# Mutating a minibinder against a DNA repair methyltransferase

The surface covered by this 85-residue minibinder lies on methylated-DNA--protein-cysteine methyltransferase, where a turn between two strands meets two helices. It mixes aromatic side chains with acidic ones. No experiment informs what follows: every structure and every effect on binding is a computed prediction.

Target sequence: MVLYKQIYHSPLGDLSLVANNQGLIGVWFLNQKYFEQGLEGETVIEQANTILDQAKQWLDTYFAGENPNMVKFPLNPRGTAFQKRVWQALSEIPWGQTRAYGDIAQKINCPSARAIGGSVSRNPLSIIIPCHRVLGAAGQMTGYAAGIDKKMWLLEHEGFKVDK

Starting binder: SESRLLKPMFRLFKLFENMSFEEAEKGVRRTVKWYKRRYGKNPKTRKYYYRFRKRFRRFMKRLRRRHGKDGDDDELDYLFDDDDQ

Computed backbone of the complex, before any changes:
């Protein structure tokens, strides 16, 4: 299956956008942890398709300070069944809100908040699957695959007040 | 009003002030291109892009002065070059 890739030049840094004909597979900051993980050996064409164009439009709206509407194009993140359950739970966190890792663990009936952290950090769809909206139990900016400064910016952009 | 459009820009300035000069400059160049793409090519919003340009120029002038790189205003024209090929 052929993968389509383009670079989106965001104010926070360049994003690698990857899709096939079935959905958006990835959105990665170029220097983030787990960059393009799982695409090794794939045939990648540097070309737009309809899904990539829709993802760019969504990101344009997001960075303009507007809450994008529901994603109206298919998402096709690759991962384990457990990872996909975590990512689905993250997708339900509304603009400007946050959840603790324990809240996510409870929502998917996982006994370990630490087990959630591994899946959150491997989120292949930065911003669109809002892993930046997950905090520690006391509101700590624990980590972000692209760096804590970007996480703080994204949260403040969404109207969440980041203290301390 | 344009105040809603300015909020993301001022938060970006705050972010860039905490970077090395080289990283902040790269960030400003990316951001100017983003604002041009978003607002500068549509006649109805083009005025907002030119107002953003003024603020980006003013911000970079302040940043350069802080780092001992103060110079002429036209030294900042590269920020607004359309040659992105």
């Amino acid at each position: 299956m052929v993968l389509y890739k383009q670079i989106y030049h965001s104010p926070l840094g360049d994003l690698s956008l990857v899709a096939n004909n079935q959905g958006l597979i990835g959105v990665w900051f170029l220097n983030q942890k787990y960059f393009e993980q799982g695409l090794e050996g794939e045939t990648v064409i540097e070309q737009a398709n309809t899904i990539l164009d829709q993802a760019k439009q969504w990101l344009d709206t997001y960075f303009a300070g507007e809450n994008p509407n529901m994603v109206k194009f298919p998402l096709n993140p690759r991962g384990t069944a457990f990872q996909k359950r975590v990512w689905q739970a993250l997708s339900e966190i509304p603009w400007g809100q946050t959840r603790a890792y324990g809240d996510i663990a409870q929502k998917i009936n996982c006994p370990s908040a630490r087990a959630i952290g591994g899946s959150v950090s491997r989120n292949p769809l930065s911003i669109i699957i809002p892993c930046h909206r997950v905090l520690g139990a006391a509101g700590q900016m624990t980590g972000y695959a692209a760096g804590i400064d970007k996480k703080m910016w994204l949260l403040e952009h969404e109207g969440f007040k980041v203290d301390k | 009003s344009e105040s809603r459009l300015l909020k993301p820009m001022f938060r970006l300035f705050k972010l860039f002030e905490n970077m090395s000069f080289e990283e902040a400059e790269k960030g400003v160049r990316r951001t100017v291109k983003w604002y041009k793409r978003r607002y500068g090519k549509n006649p109805k919003t083009r005025k907002y892009y030119y107002r953003f340009r003024k603020r980006f120029r003013r911000f970079m002038k302040r940043l350069r002065r802080r780092h001992g790189k103060d110079g002429d205003d036209d030294e900042l024209d590269y920020l607004f070059d359309d040659d992105d090929q």

The binder's first helix lies mainly against the target's Asp149, Trp153, Glu156 and His157. Its second helix meets the target's Tyr8, Ser10, Pro11, Gly13, Asp60, Phe63 and Ala64. Each mutant is made from and compared with the reference, the best design so far, which is initially the starting binder.

## 1. Tyr39Trp

Problem: Tyr39, in the binder's second helix, grazes the target's Ala64. What does a larger ring do here?

Solution: Predicted affinity decreases, and the reference stays. The model cannot place the mutant confidently, so the effect of the extra bulk on individual contacts is unknown.

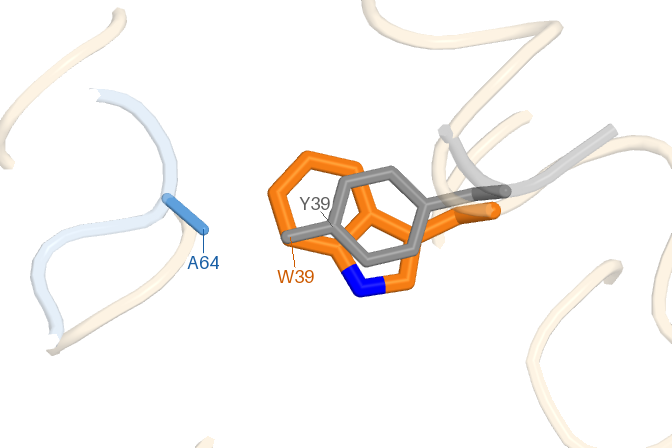
Tyr39Trp near the target's Ala64, with the old side chain gray, the new one orange and target residues blue. Only one of the repeated predictions is pictured each time, with dashes for its possible hydrogen bonds; the text goes by what most predictions agree on, which may be fewer bonds.

## 2. Leu15Val

Problem: Leu15, in the binder's first helix, rests against the target's Asp149. How does the shorter valine compare?

Solution: The mutant is predicted to bind more weakly and is dropped. No reliable binding arrangement emerges. Valine may fall short of the target, and its beta-branched shape is less suited to a helix.

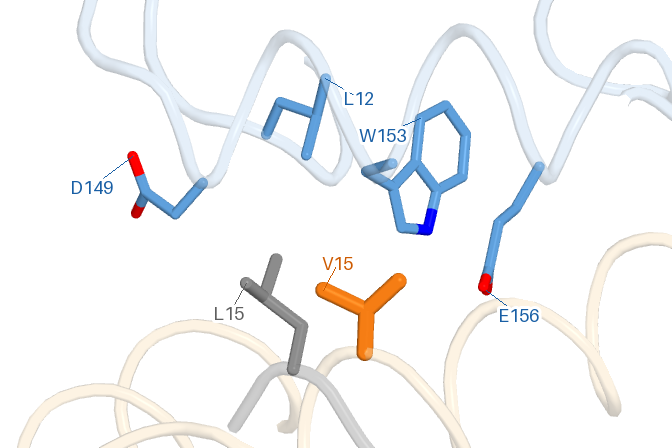
Leu15Val with the target's Leu12, Asp149, Trp153 and Glu156.

## 3. Arg30Lys

Problem: Arg30, in the binder's second helix, hydrogen-bonds to the backbone of the target's Ser10 and lies against Gly13. What follows if lysine supplies the positive charge?

Solution: The modelled interface deteriorates, so arginine stays. The mutant's position on the target is uncertain. Lysine lacks the flat guanidinium group that probably lets arginine lie along this turn while donating hydrogen bonds.

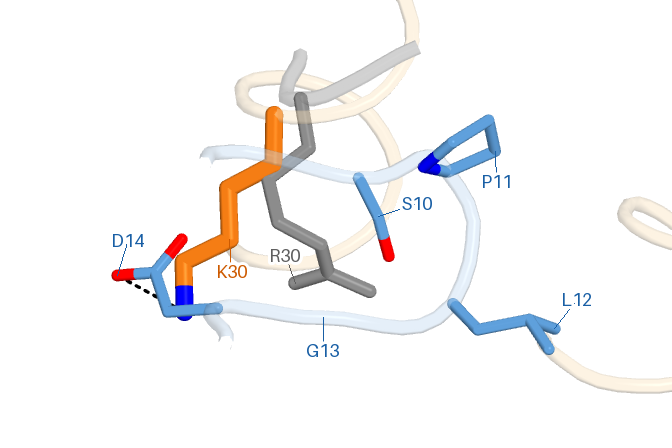
Arg30Lys beside target residues Ser10 through Asp14.

## 4. Tyr39Lys

Problem: The binder's Tyr39 makes only glancing contact with the target's Ala64. How does a flexible, charged side chain fare?

Solution: By the model, this mutant is less likely to bind, and it is set aside. It too has no dependable placement. Such a faint contact does not explain why both replacements do worse; tyrosine may help support the binder's own fold.

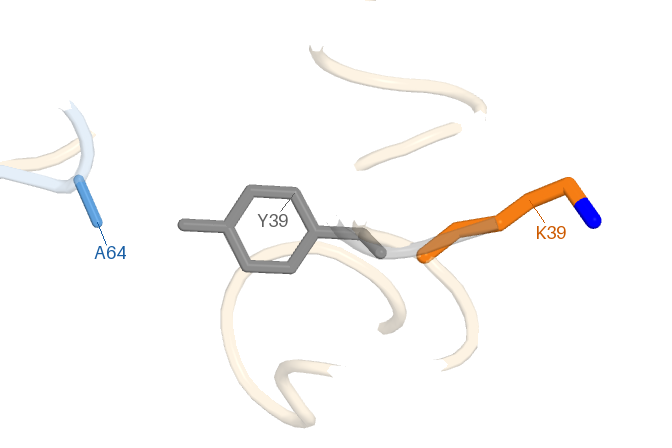
Tyr39Lys near the target's Ala64.

## 5. Arg66Lys

Problem: Arg66, in the binder's third helix, has no lasting contact with the target. What does exchanging it for lysine do?

Solution: Predicted affinity is essentially unchanged, and the reference stands. Lysine also stays off the target, so a swap that preserves charge presumably has little to disturb.

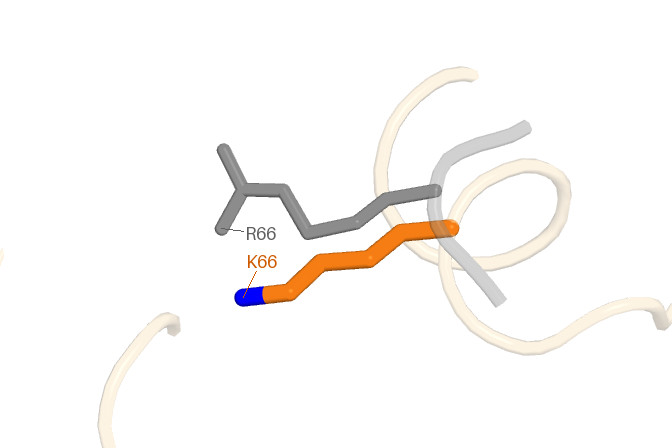
Arg66Lys, with no target residue close enough to draw.

## 6. Asp81Ser

Problem: Asp81, in the binder's acidic tail, makes no persistent target contact. What is the effect of a neutral serine?

Solution: Predicted affinity increases, and this mutant becomes the reference. Serine makes no persistent contact either, so contacts do not explain the gain. Less negative charge might suit a partly acidic target surface, but that is conjecture.

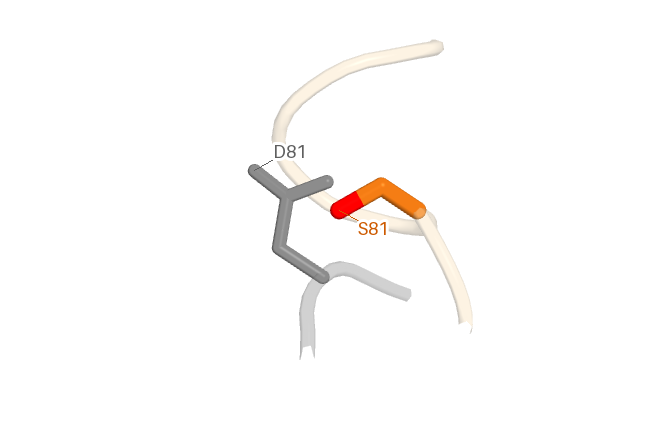
Asp81Ser, with no target residue within drawing range.

## 7. Arg30Gln

Problem: The binder's Arg30 still meets the target's Gly13 and bonds to the Ser10 backbone. What happens with glutamine, an uncharged hydrogen-bond donor?

Solution: The mutant is predicted to bind far more weakly and is discarded. The model finds no convincing way to seat it. Glutamine is shorter and, like lysine, has no guanidinium group, suggesting that hydrogen-bonding ability alone is insufficient.

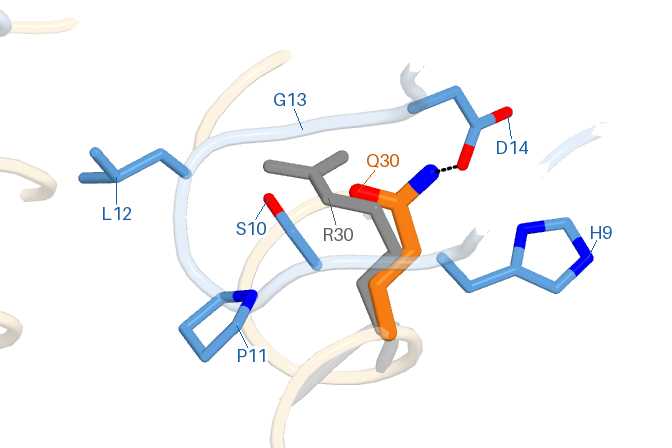
Arg30Gln beside target residues His9 through Asp14.

## 8. Arg30Lys

Problem: With Ser81 now in the binder, lysine again replaces the Arg30 that contacts the target's Ser10 and Gly13. How does it compare with this reference?

Solution: Predicted affinity decreases sharply, and Arg30 is retained. The placement is again unreliable. Together, the mutants at this position suggest that the turn needs arginine's reach and shape, beyond its charge or polarity.

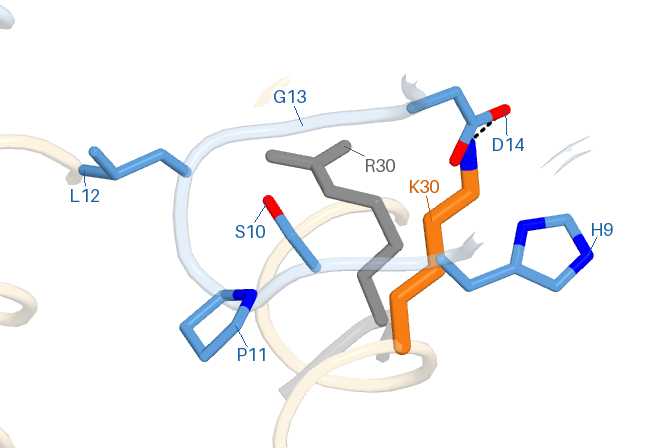
Arg30Lys in the Ser81 binder, beside target residues His9 through Asp14.

## 9. Leu15Tyr

Problem: The binder's Leu15 leans on the target's Asp149. What does a larger, aromatic side chain with a hydroxyl do?

Solution: The modelled interface improves, and Tyr15 is carried forward. It packs against the target's Leu12, Asp149, Lys150 and Trp153 and hydrogen-bonds to Lys150. The binder's Arg11 also gains a backbone hydrogen bond with the target's Trp153. The ring probably fills space that leucine leaves open and valine would fill even less.

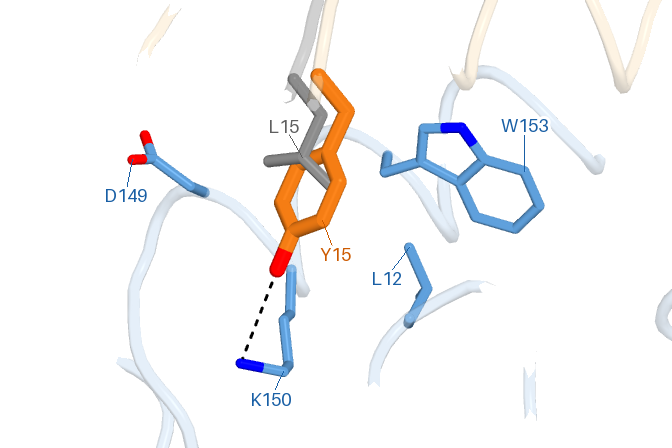
Leu15Tyr with the target's Leu12, Asp149, Lys150 and Trp153.

## 10. Arg11Ser

Problem: Arg11, in the binder's first helix, lies against the target's Trp153, Glu156 and His157, with a backbone hydrogen bond to Trp153. What comes of trimming it to serine?

Solution: The mutant is predicted to bind more tightly and becomes the reference. Serine keeps both the packing and the hydrogen bond with Trp153 but gives up the other contacts. Those losses do not explain a gain, though a small side chain may let the helix settle more comfortably.

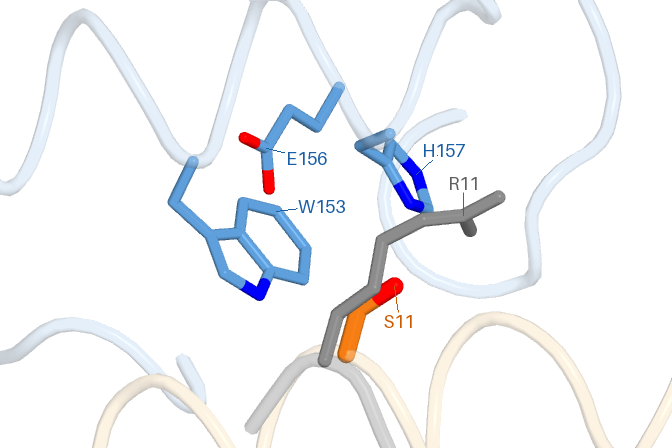
Arg11Ser with the target's Trp153, Glu156 and His157.

## 11. Arg4Lys

Problem: Arg4, early in the binder's first helix, has no consistent target partner. How does lysine perform?

Solution: By the model, binding is about as likely as before, so the reference is kept. Lysine just brushes the target's Ala64, apparently too lightly to matter.

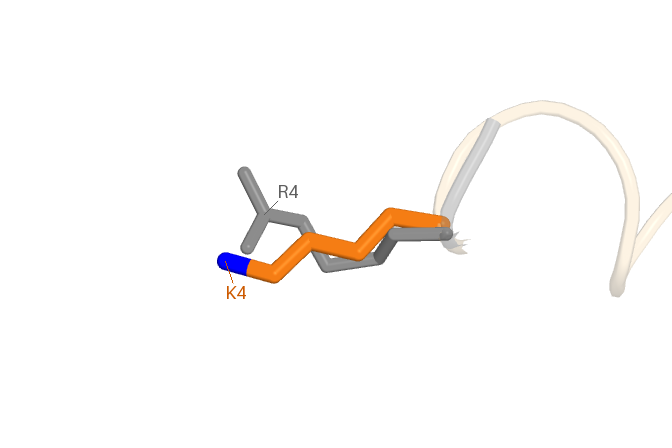
Arg4Lys, with no target residue near enough to be drawn.

## 12. Arg38Val

Problem: In the reference, Arg38 of the binder's second helix forms a salt bridge with the target's Glu66. What does a compact, nonpolar valine do?

Solution: Predicted affinity increases, and Val38 joins the reference. The salt bridge from this position is lost, and valine packs against the target's Asp60. A snug contact may be worth more here than a flexible charge pair, which competes with water.

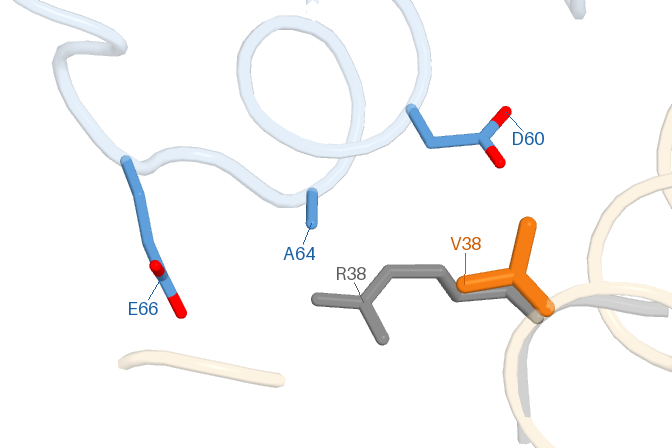
Arg38Val with the target's Asp60, Ala64 and Glu66.

## 13. Val38Lys

Problem: The binder's Val38 now sits against the target's Asp60. What happens when lysine brings back a positive charge?

Solution: The modelled interface deteriorates, and valine stays. Lysine only skims the target's Asp60 and Ala64, forming no salt bridge. Valine outperforms both long, basic residues, which suggests that compact packing matters more here than charge.

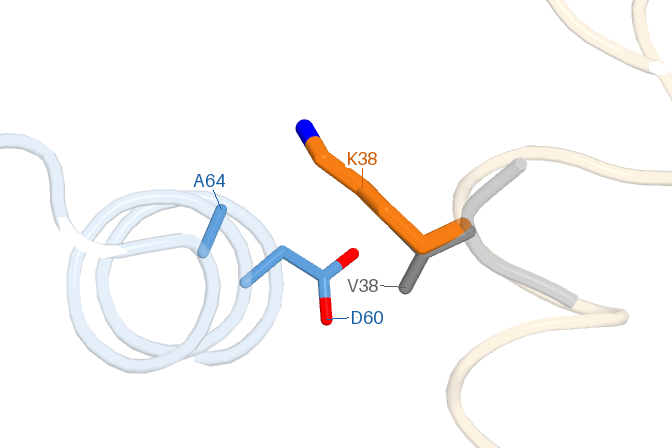
Val38Lys with the target's Asp60 and Ala64.

## 14. Lys7Arg

Problem: Lys7, in the binder's first helix, lightly touches the target's Glu156 and Gly159. How does arginine compare?

Solution: Predicted affinity holds roughly steady, and the mutation is not adopted. Arginine merely grazes Glu156, so neither side chain seems to contribute much.

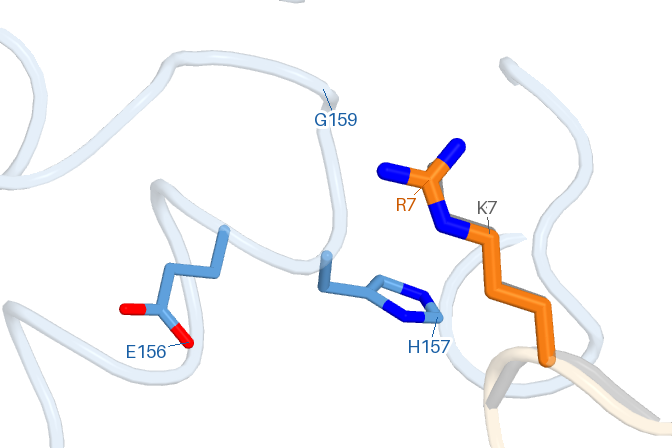
Lys7Arg with the target's Glu156, His157 and Gly159.

## 15. Arg4Lys

Problem: In the current reference, the binder's Arg4 forms a salt bridge with the target's Glu66. What does lysine do in this setting?

Solution: The mutant is predicted to bind about as tightly, leaving the reference in place. Lysine keeps no regular target contact, so the salt bridge appears to add little.

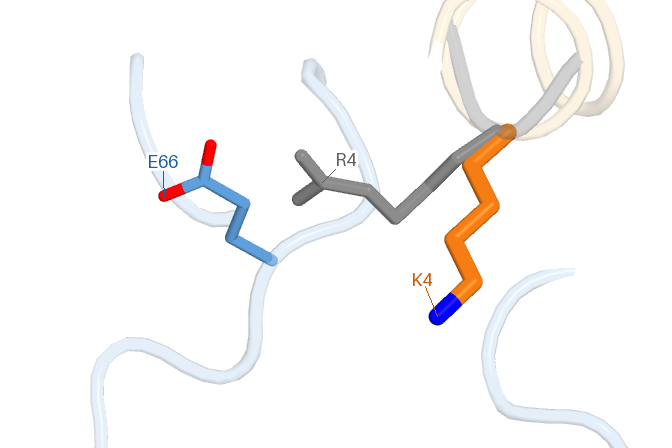
Arg4Lys with the target's Glu66.

## 16. Pro8Ala

Problem: Pro8, in the binder's first helix, packs against the target's His157. What is the effect of alanine, usually a better helix former?

Solution: The mutant is less likely to bind, by the model, so proline remains. Alanine makes only faint contact with the target's Trp153 and His157. The binder's Leu5 gains packing against the target's Ala64, but its Arg30 loses packing against the target's His9 and Ser10 and a hydrogen bond to the Pro11 backbone. These distant changes suggest that proline helps set how the whole binder sits.

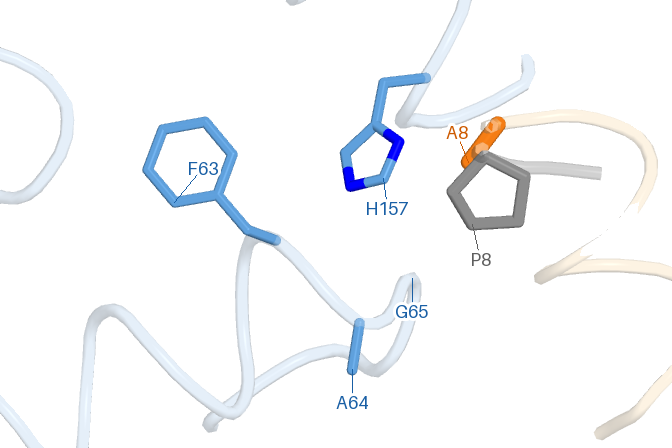
Pro8Ala with the target's Phe63, Ala64, Gly65 and His157.

## The resulting design

The best design carries Arg11Ser, Leu15Tyr, Arg38Val and Asp81Ser. It is predicted to bind far more tightly than the starting binder, and its interface is modelled with confidence.

Final binder: SESRLLKPMFSLFKYFENMSFEEAEKGVRRTVKWYKRVYGKNPKTRKYYYRFRKRFRRFMKRLRRRHGKDGDDDELDYLFSDDDQ

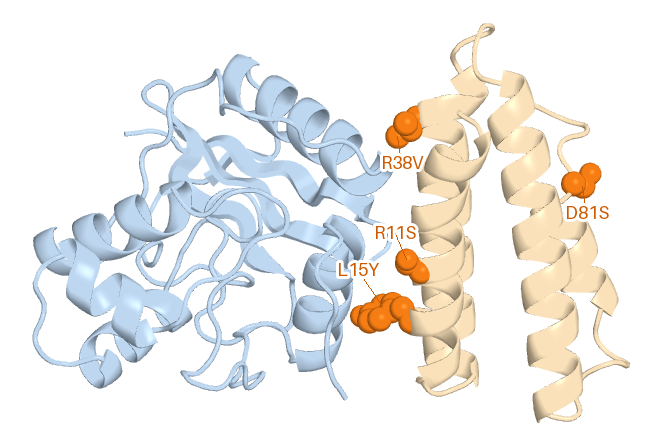
The whole final complex, with the target pale blue, the binder pale orange and the side chains that differ from the start as orange spheres.

## What this target wants

On the binder's first helix, the predictions favor a large aromatic residue at position 15, covering the target's Leu12, Asp149 and Trp153. The hydrogen bond from Tyr15 to the target's Lys150 is absent from the final model, so packing looks like the more durable feature. They also favor a small serine at position 11 against the target's Trp153, and proline at position 8 against its His157.

On the second helix, they favor arginine at position 30, bonding to the backbone of the target's Ser10 and Pro11, compact valine at 38 against its Asp60, and tyrosine at 39.

Several binder residues contribute contacts but remain untested. Leu12 and Thr31 pack against the target's Pro11, while Trp34 hydrogen-bonds to the target's Tyr8 and covers its Pro11, Asp60, Phe63 and Ala64. Lys14 and Arg37 pair with the target's Glu156 and Asp60, respectively.

The predictions argue against replacing Arg30 or Tyr39, shrinking positions 8 or 15, or putting long basic side chains at 38. Exchanging lysine and arginine at 4, 7 or 66 makes little difference, while serine is preferred to aspartate at 81 for reasons the contacts leave open. Overall, the model favors close fit over additional charge pairs with this target's acidic residues.